# Redesigning a minibinder for a Bacteroidota ester cyclase

The target is an ester cyclase from Bacteroidota, or possibly one domain of it: MDESKSETSQTVYAVSRAILQANWEKLDNLLDPDFTYTGDGYHFSKDEYIGFMQDLRGAFSNFEMILEKTITENDFVSIRFTSKVVNTGSFMGSPANQKNLTITGIFQRKVANGKVLQEWQTTDLLGTMSQIGFGATFGYAVFVTGFKLKQKPIRRKPNDFLHINGNVSNFDMLKAKEKNTYIKNYLKKN

The starting minibinder: MDEELDEVIDEFDALLESGEETPDEAFMIAGLRLVKLFRENDPDDPEEYQEAFMLIMAEYHEAVNN

Modelled complex:
Amino acid sequence: MDESKSETSQTVYAVSRAILQANWEKLDNLLDPDFTYTGDGYHFSKDEYIGFMQDLRGAFSNFEMILEKTITENDFVSIRFTSKVVNTGSFMGSPANQKNLTITGIFQRKVANGKVLQEWQTTDLLGTMSQIGFGATFGYAVFVTGFKLKQKPIRRKPNDFLHINGNVSNFDMLKAKEKNTYIKNYLKKN
Amino acid sequence: MDEELDEVIDEFDALLESGEETPDEAFMIAGLRLVKLFRENDPDDPEEYQEAFMLIMAEYHEAVNN
Repeated sequence: MDESKSETSQTVYAVSRAILQANWEKLDNLLDPDFTYTGDGYHFSKDEYIGFMQDLRGAFSNFEMILEKTITENDFVSIRFTSKVVNTGSFMGSPANQKNLTITGIFQRKVANGKVLQEWQTTDLLGTMSQIGFGATFGYAVFVTGFKLKQKPIRRKPNDFLHINGNVSNFDMLKAKEKNTYIKNYLKKN
Repeated sequence: MDEELDEVIDEFDALLESGEETPDEAFMIAGLRLVKLFRENDPDDPEEYQEAFMLIMAEYHEAVNN
């Protein structure tokens, strides 16, 4: 049987396509209500996963994903992928740096009842960190190791995600000096 | 607490403007000071520390990219 044409593989591909297209209603329909994600140190519910993908799509544009190898066994589909993106929006408070990034990894999705029920993923984080430079690498270490950050992503409605190029029209879009002024004024009041 | 966070931010700004430290060095000093302060105070809500560091990180990236 051609594994690339199986109904299971097509469901898994559709999830990736929905994310690339920023079609969050389609993504919601493809994921089981009890969907869970585990990867790169995170564990997400369905809504948290969608929120995280919205954060990533807001931060990265010109998203190209190459499915290097697909392996399907029963209800599981594993894909080795290469993604090419440009950092055109804020992510974790870090402003856009306009750099081209090549990100590689493997994900596996389990399909149940025509929907994706589970996803596991690992990314070549060392390869990614070597591309993003000292500042982003150190910042990640401070948040993860220093503050033991466990923030859960928040799913947003399509209208709250103001445009596709990763720009956000709220606090995250302020320049660093403006953010500093705002924080200092807030701290002085309290 | 608020005074302690403001001191870290002000010191970072001063280091960045003075040029005595590279932007990388200033950023490391500020980040490590915030982590130390966070662990010493063991706050119920880490949000202020995270926000202070996000501000410092944004200023750092602006400095190294411009």

All structures and binding effects here are computed, not measured.

## Leu34→Glu and Phe38→Trp

Modeling suggests that with Leu34→Glu and Phe38→Trp, the binder loses affinity. Both original side chains, on the binder's second helix, rest against the target's Phe147. Glutamate brings charge to a greasy contact and tryptophan adds bulk, so either could be at fault. The mutant has no reliable pose, and the starting design remains the incumbent.

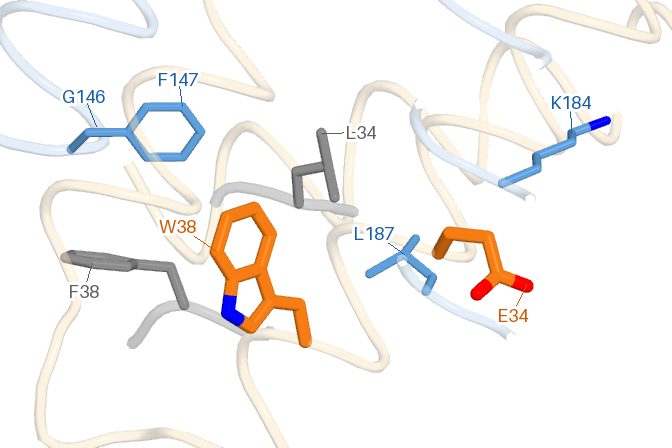
Leu34→Glu and Phe38→Trp overlaid on the earlier pose near target Gly146 and Phe147, with old side chains gray, new ones orange and target residues blue. Only one of the repeated predictions is pictured each time, with dashes for its possible hydrogen bonds; some don't hold up in repeat predictions, and the text doesn't count them.

## Phe27→Tyr and Leu55→Glu

Phe27→Tyr with Leu55→Glu likely makes a looser binder than the incumbent. Phe27, on the second helix, lies against the target's Gly135 and Phe138, while Leu55, on the third, meets target Ile183. Each replacement adds a polar group that may be costly to bury, though the new contacts are uncertain. Neither is kept.

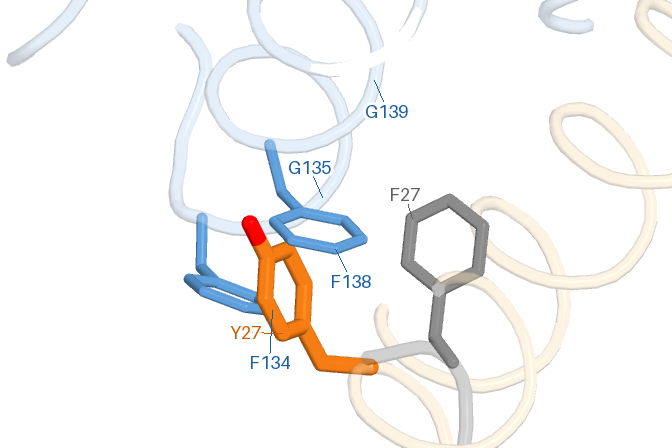
Phe27→Tyr overlaid on the earlier pose, with target Phe134, Gly135, Phe138 and Gly139.

## Leu55→Ala and Ala58→Thr

The Leu55→Ala, Ala58→Thr mutant is predicted to bind more weakly than the incumbent. Alanine probably cannot reach target Ile183 as leucine does. Ala58 only grazes target Pro95, and threonine's branched side chain is less comfortable in a helix. With no trustworthy pose to separate these possibilities, the incumbent stays.

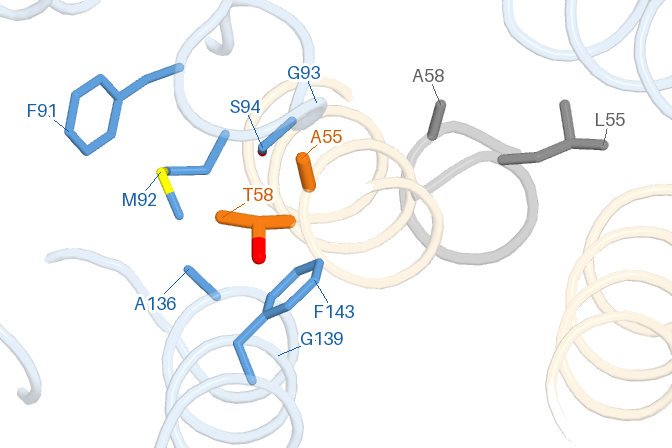
Leu55→Ala and Ala58→Thr overlaid on the earlier pose, with target Gly93, Ser94 and Phe143.

## Met28→Val and Tyr49→Val

With Met28→Val and Tyr49→Val, modeled affinity falls. The binder's Met28 reaches the target's Phe134 and Phe138, and its Tyr49 leans on target Phe147. Valine is hydrophobic but short, so it may leave gaps beside those rings, and it is a poor helix former. The mutant cannot be placed with confidence and is dropped.

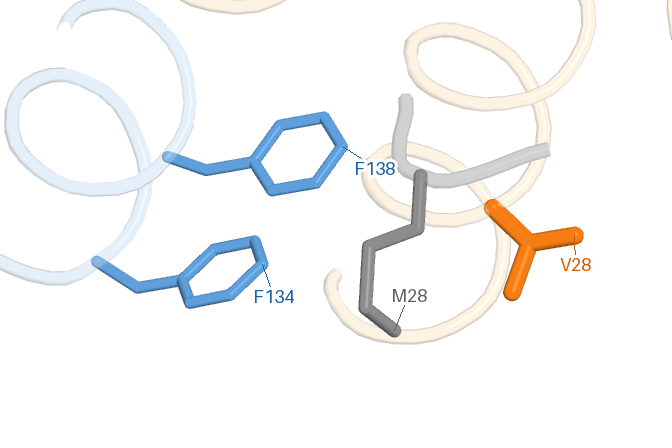
Met28→Val overlaid on the earlier pose, beside target Phe134 and Phe138.

## Asp2→Tyr and Ala58→Leu

Asp2→Tyr with Ala58→Leu likely leaves the binder neither tighter nor looser. Asp2, on the first helix, has no consistent contact with the target, and Ala58 just brushes target Pro95. Larger hydrophobic side chains bring no evident net gain here, although the mutant's pose is uncertain. The incumbent is unchanged.

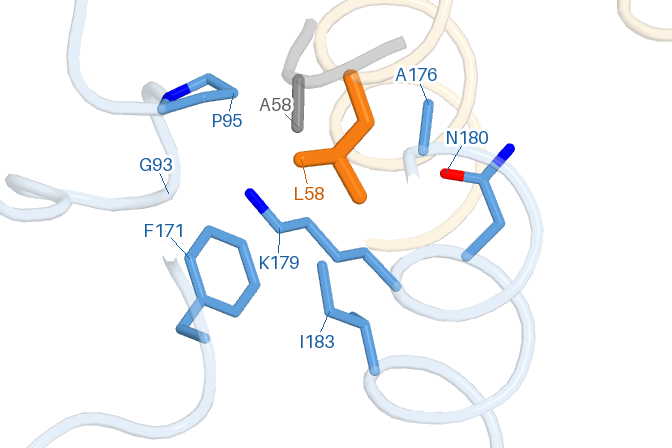
Ala58→Leu, with target residues including Gly93, Pro95 and Ala176.

## Met54→Glu and Ala58→Arg

So, Met54→Glu plus Ala58→Arg versus the incumbent: the mutant is predicted to bind tighter. On the third helix, Met54 touches the target's Gly93 and Phe143, whereas Glu54 retains only Phe143. Arg58 settles against target Pro95, which alanine hardly reaches, and the binder's Phe27 picks up target Gly139.

Both new side chains have carbon-rich stems that can cover nonpolar surface while their charged tips stay in water. Four positions apart, they might also steady the helix by attracting each other. Neither can be credited alone, and both carry forward in the new incumbent.

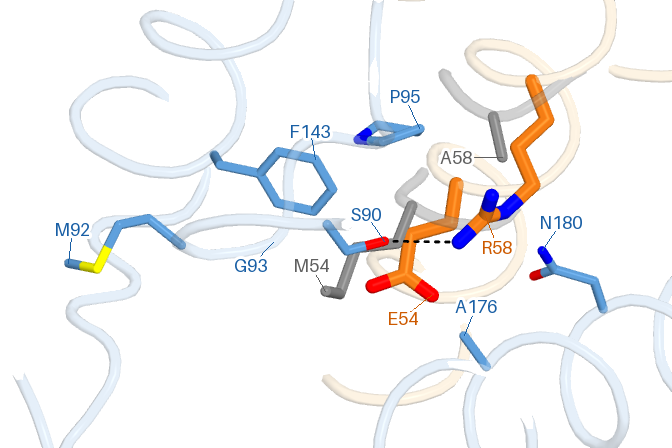
Met54→Glu and Ala58→Arg, with target Gly93, Pro95 and Phe143.

## Leu55→Gly and Glu59→Gln

Modeling suggests that Leu55→Gly with Glu59→Gln costs affinity. In the incumbent, Leu55 only skims the target's Ile183 and Leu187, and Glu59 makes no lasting contact, so the contacts explain little. Glycine may loosen the third helix, though every mutant so far that gives up Leu55 has a weaker prediction. This one has no dependable pose and is set aside.

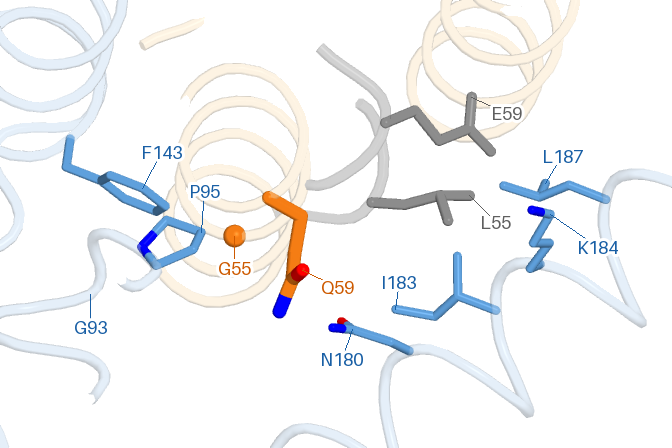
Leu55→Gly and Glu59→Gln overlaid on the earlier pose, with target Ile183 and Leu187.

## Met57→Gly and His61→Phe

Met57→Gly with His61→Phe likely loosens binding. Late in the third helix, Met57 covers the target's Gly139 and His61 sits against target Ala136. Removing methionine's side chain could both open a hole and weaken the helix, while phenylalanine lacks histidine's polar nitrogens. Their new contacts are unresolved, and the incumbent stands.

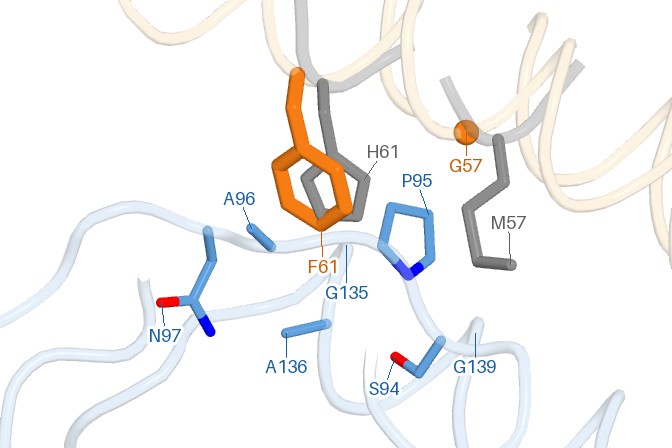
Met57→Gly and His61→Phe, with target Pro95, Ala136 and Gly139.

## Phe38→Leu and Gln50→Arg

The Phe38→Leu, Gln50→Arg mutant is predicted to bind far more weakly than the incumbent, and is discarded without a credible pose. Leucine removes the ring that meets target Phe147. Arginine puts length and charge where Gln50 fits against the target's Phe143 and Leu149. Together with the earlier tryptophan mutant, this hints that phenylalanine's shape suits position 38, but neither test changes it alone.

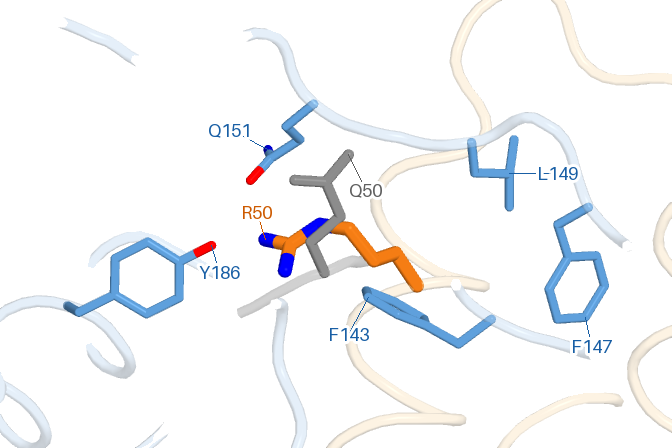
Gln50→Arg, with target Phe143, Phe147 and Leu149.

## Phe27→Asn and Tyr60→Gln

With Phe27→Asn and Tyr60→Gln, modeled affinity drops sharply. Phe27 covers the target's Gly135, Phe138 and Gly139. Tyr60 also lies against Gly135 and hydrogen-bonds to its backbone. Glycines leave a flat patch on a helix, and two smaller polar amides probably cover it poorly. No clear pose emerges, and the incumbent stays.

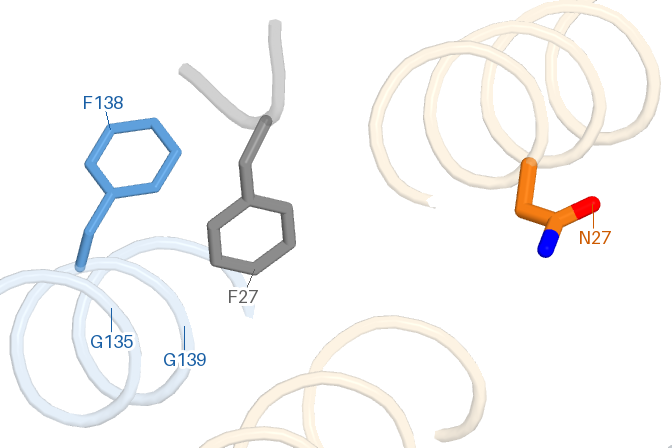
Phe27→Asn overlaid on the earlier pose, with target Gly135, Phe138 and Gly139.

## Glu47→Asn and Phe53→His

Glu47→Asn with Phe53→His likely makes a looser binder. Glu47, at the start of the third helix, has no steady partner on the target. Phe53 nestles among the target's Gly139, Val142, Phe143 and Phe147, a nonpolar setting that should suit histidine less well. That makes histidine the likelier cause, though the mutant's placement is uncertain. Neither replacement is retained.

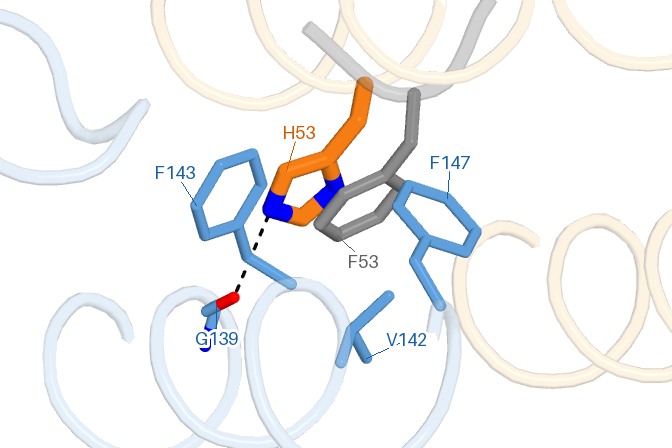
Phe53→His among target Gly139, Val142, Phe143 and Phe147.

## Asp6→Ser and Glu54→Trp

So, Asp6→Ser plus Glu54→Trp versus the incumbent: weaker binding is predicted. Asp6, on the first helix, does not regularly touch the target, while Glu54 lies against target Phe143. Tryptophan might seem a natural partner for that ring, but it may be too bulky where flexible methionine and glutamate both fit. No reliable pose settles the question, and the incumbent holds.

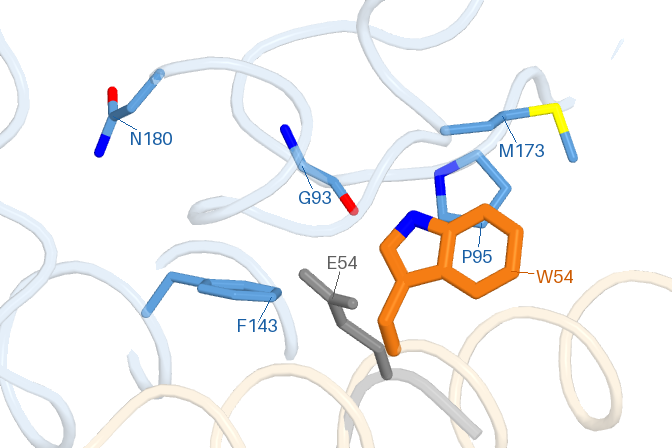
Glu54→Trp, with target Gly93, Pro95 and Phe143.

## Asp6→Glu and Leu32→Gly

Modeling suggests that Asp6→Glu with Leu32→Gly lowers affinity. The first replacement keeps the charge at a position with no stable target contact. The second removes a side chain that touches target Phe138 and puts a flexible residue in the second helix, making it the more plausible cause. The binding geometry is unclear, and the mutant is dropped.

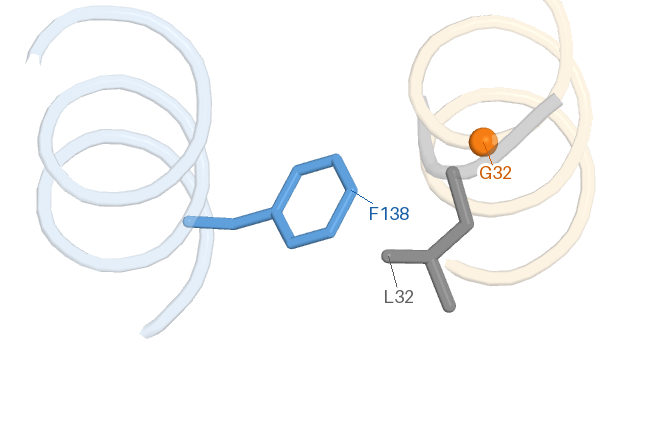
Leu32→Gly beside target Phe138.

## Phe27→Leu and Glu47→Ala

Phe27→Leu with Glu47→Ala likely makes a far tighter binder than the incumbent, and the pose shifts. Leu27 keeps the target's Gly135 and Phe138 but gives up Gly139. Ala47 rests against target Ala176 and Lys177, where glutamate has no steady contact. The binder's Gln50 gains target Ala176 and a hydrogen bond to Asn180, and its His61 reaches target Asn97. Meanwhile, binder Val35 lets go of target Phe147.

Leucine stays nonpolar, unlike the tyrosine and asparagine tried at 27, and small, helix-friendly alanine may let the third helix approach the target more closely. Their separate contributions are unknown. Both carry forward in the new incumbent.

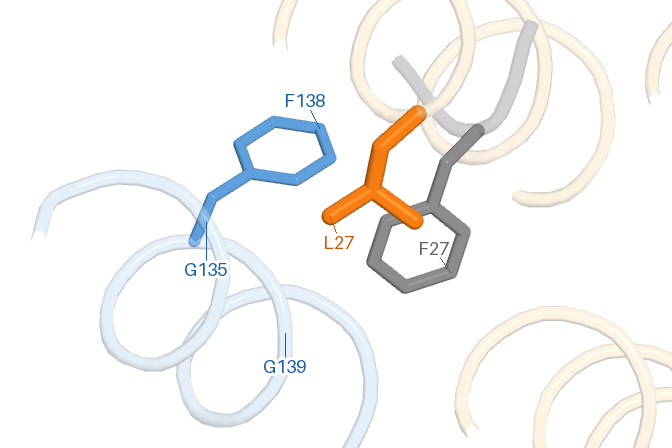
Phe27→Leu, with target Gly135, Phe138 and Gly139.

## Phe53→Tyr and Glu54→Asp

The Phe53→Tyr, Glu54→Asp mutant is predicted to bind far more weakly than the incumbent. Tyrosine adds a hydroxyl to the ring seated among the target's Gly139, Val142, Phe143 and Phe147. Aspartate shortens the stem that meets Phe143, probably drawing charge toward it. Both changes look modest, yet the mutant has no convincing pose and is not kept.

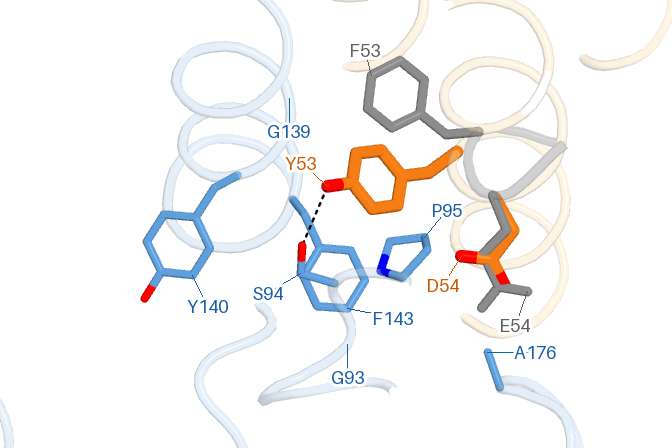
Phe53→Tyr and Glu54→Asp, with target Gly139, Tyr140 and Phe143.

## Gln50→Asn and Phe53→Ile

With Gln50→Asn and Phe53→Ile, modeled affinity falls steeply. Gln50 touches the target's Leu149 and Ala176 and hydrogen-bonds to Asn180, which a shorter amide may not reach. Isoleucine is nonpolar but lacks the broad face that Phe53 presents to the patch around target Phe143. The new contacts cannot be established, and the incumbent remains.

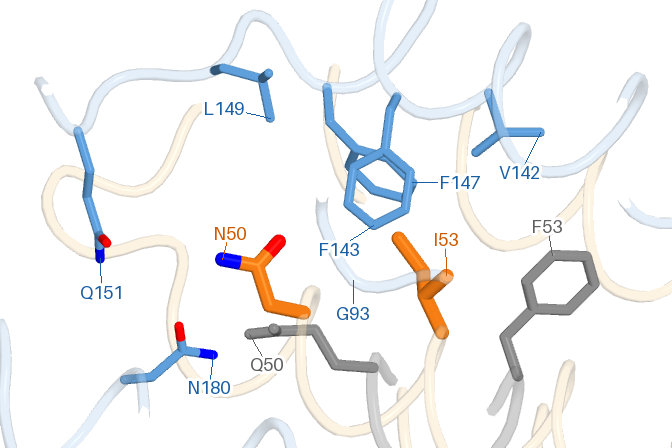
Gln50→Asn and Phe53→Ile, with target Phe143, Phe147, Leu149 and Asn180.

## Tyr49→Met and Glu54→Asp

Tyr49→Met with Glu54→Asp likely makes a far looser binder, and its pose is unresolved. Methionine removes the ring that lies against target Phe147, while aspartate again shortens the side chain at target Phe143. Both Asp54 mutants suffer large predicted losses, which casts suspicion on aspartate, although each also alters an aromatic contact. The incumbent stays.

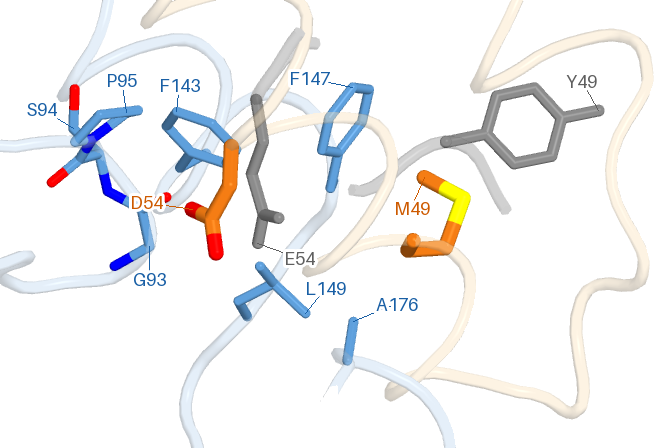
Tyr49→Met and Glu54→Asp overlaid on the earlier pose, with target Phe143 and Phe147.

## The final design

The best design carries Phe27→Leu, Glu47→Ala, Met54→Glu and Ala58→Arg. It is predicted to bind far more tightly than the start, with a confidently modeled interface.

Its sequence: MDEELDEVIDEFDALLESGEETPDEALMIAGLRLVKLFRENDPDDPAEYQEAFELIMREYHEAVNN

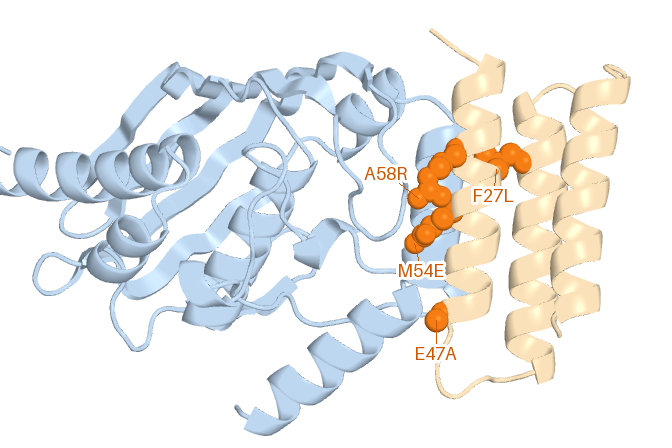
The final complex, with the target pale blue, the binder pale orange and side chains that differ from the start as orange spheres.

## What this target wants

The predictions favor nonpolar cover along the target helix running from Phe134 to Phe147. Binder Phe53 sits centrally, against target Gly139, Val142, Phe143 and Phe147. The binder's Leu34, Phe38 and Tyr49 surround target Phe147, while its Leu27, Met28 and Leu32 meet target Phe138. Binder Met57 and Tyr60 cover the target's Gly139 and Gly135, respectively. Rings appear preferred at 38, 49 and 53, and leucine at 27.

Around that core, the predictions favor a small residue at binder position 47 beside target Ala176, and glutamine at 50 to reach target Asn180. Long, flexible, charged side chains suit 54 and 58, with glutamate against target Phe143 and arginine against target Pro95.

The models disfavor polar groups at 27, 34 and 53, aspartate or tryptophan at 54, the loss of Leu55, and glycine within the binding helices. Because every mutant changes two residues, these position-by-position preferences remain inferences.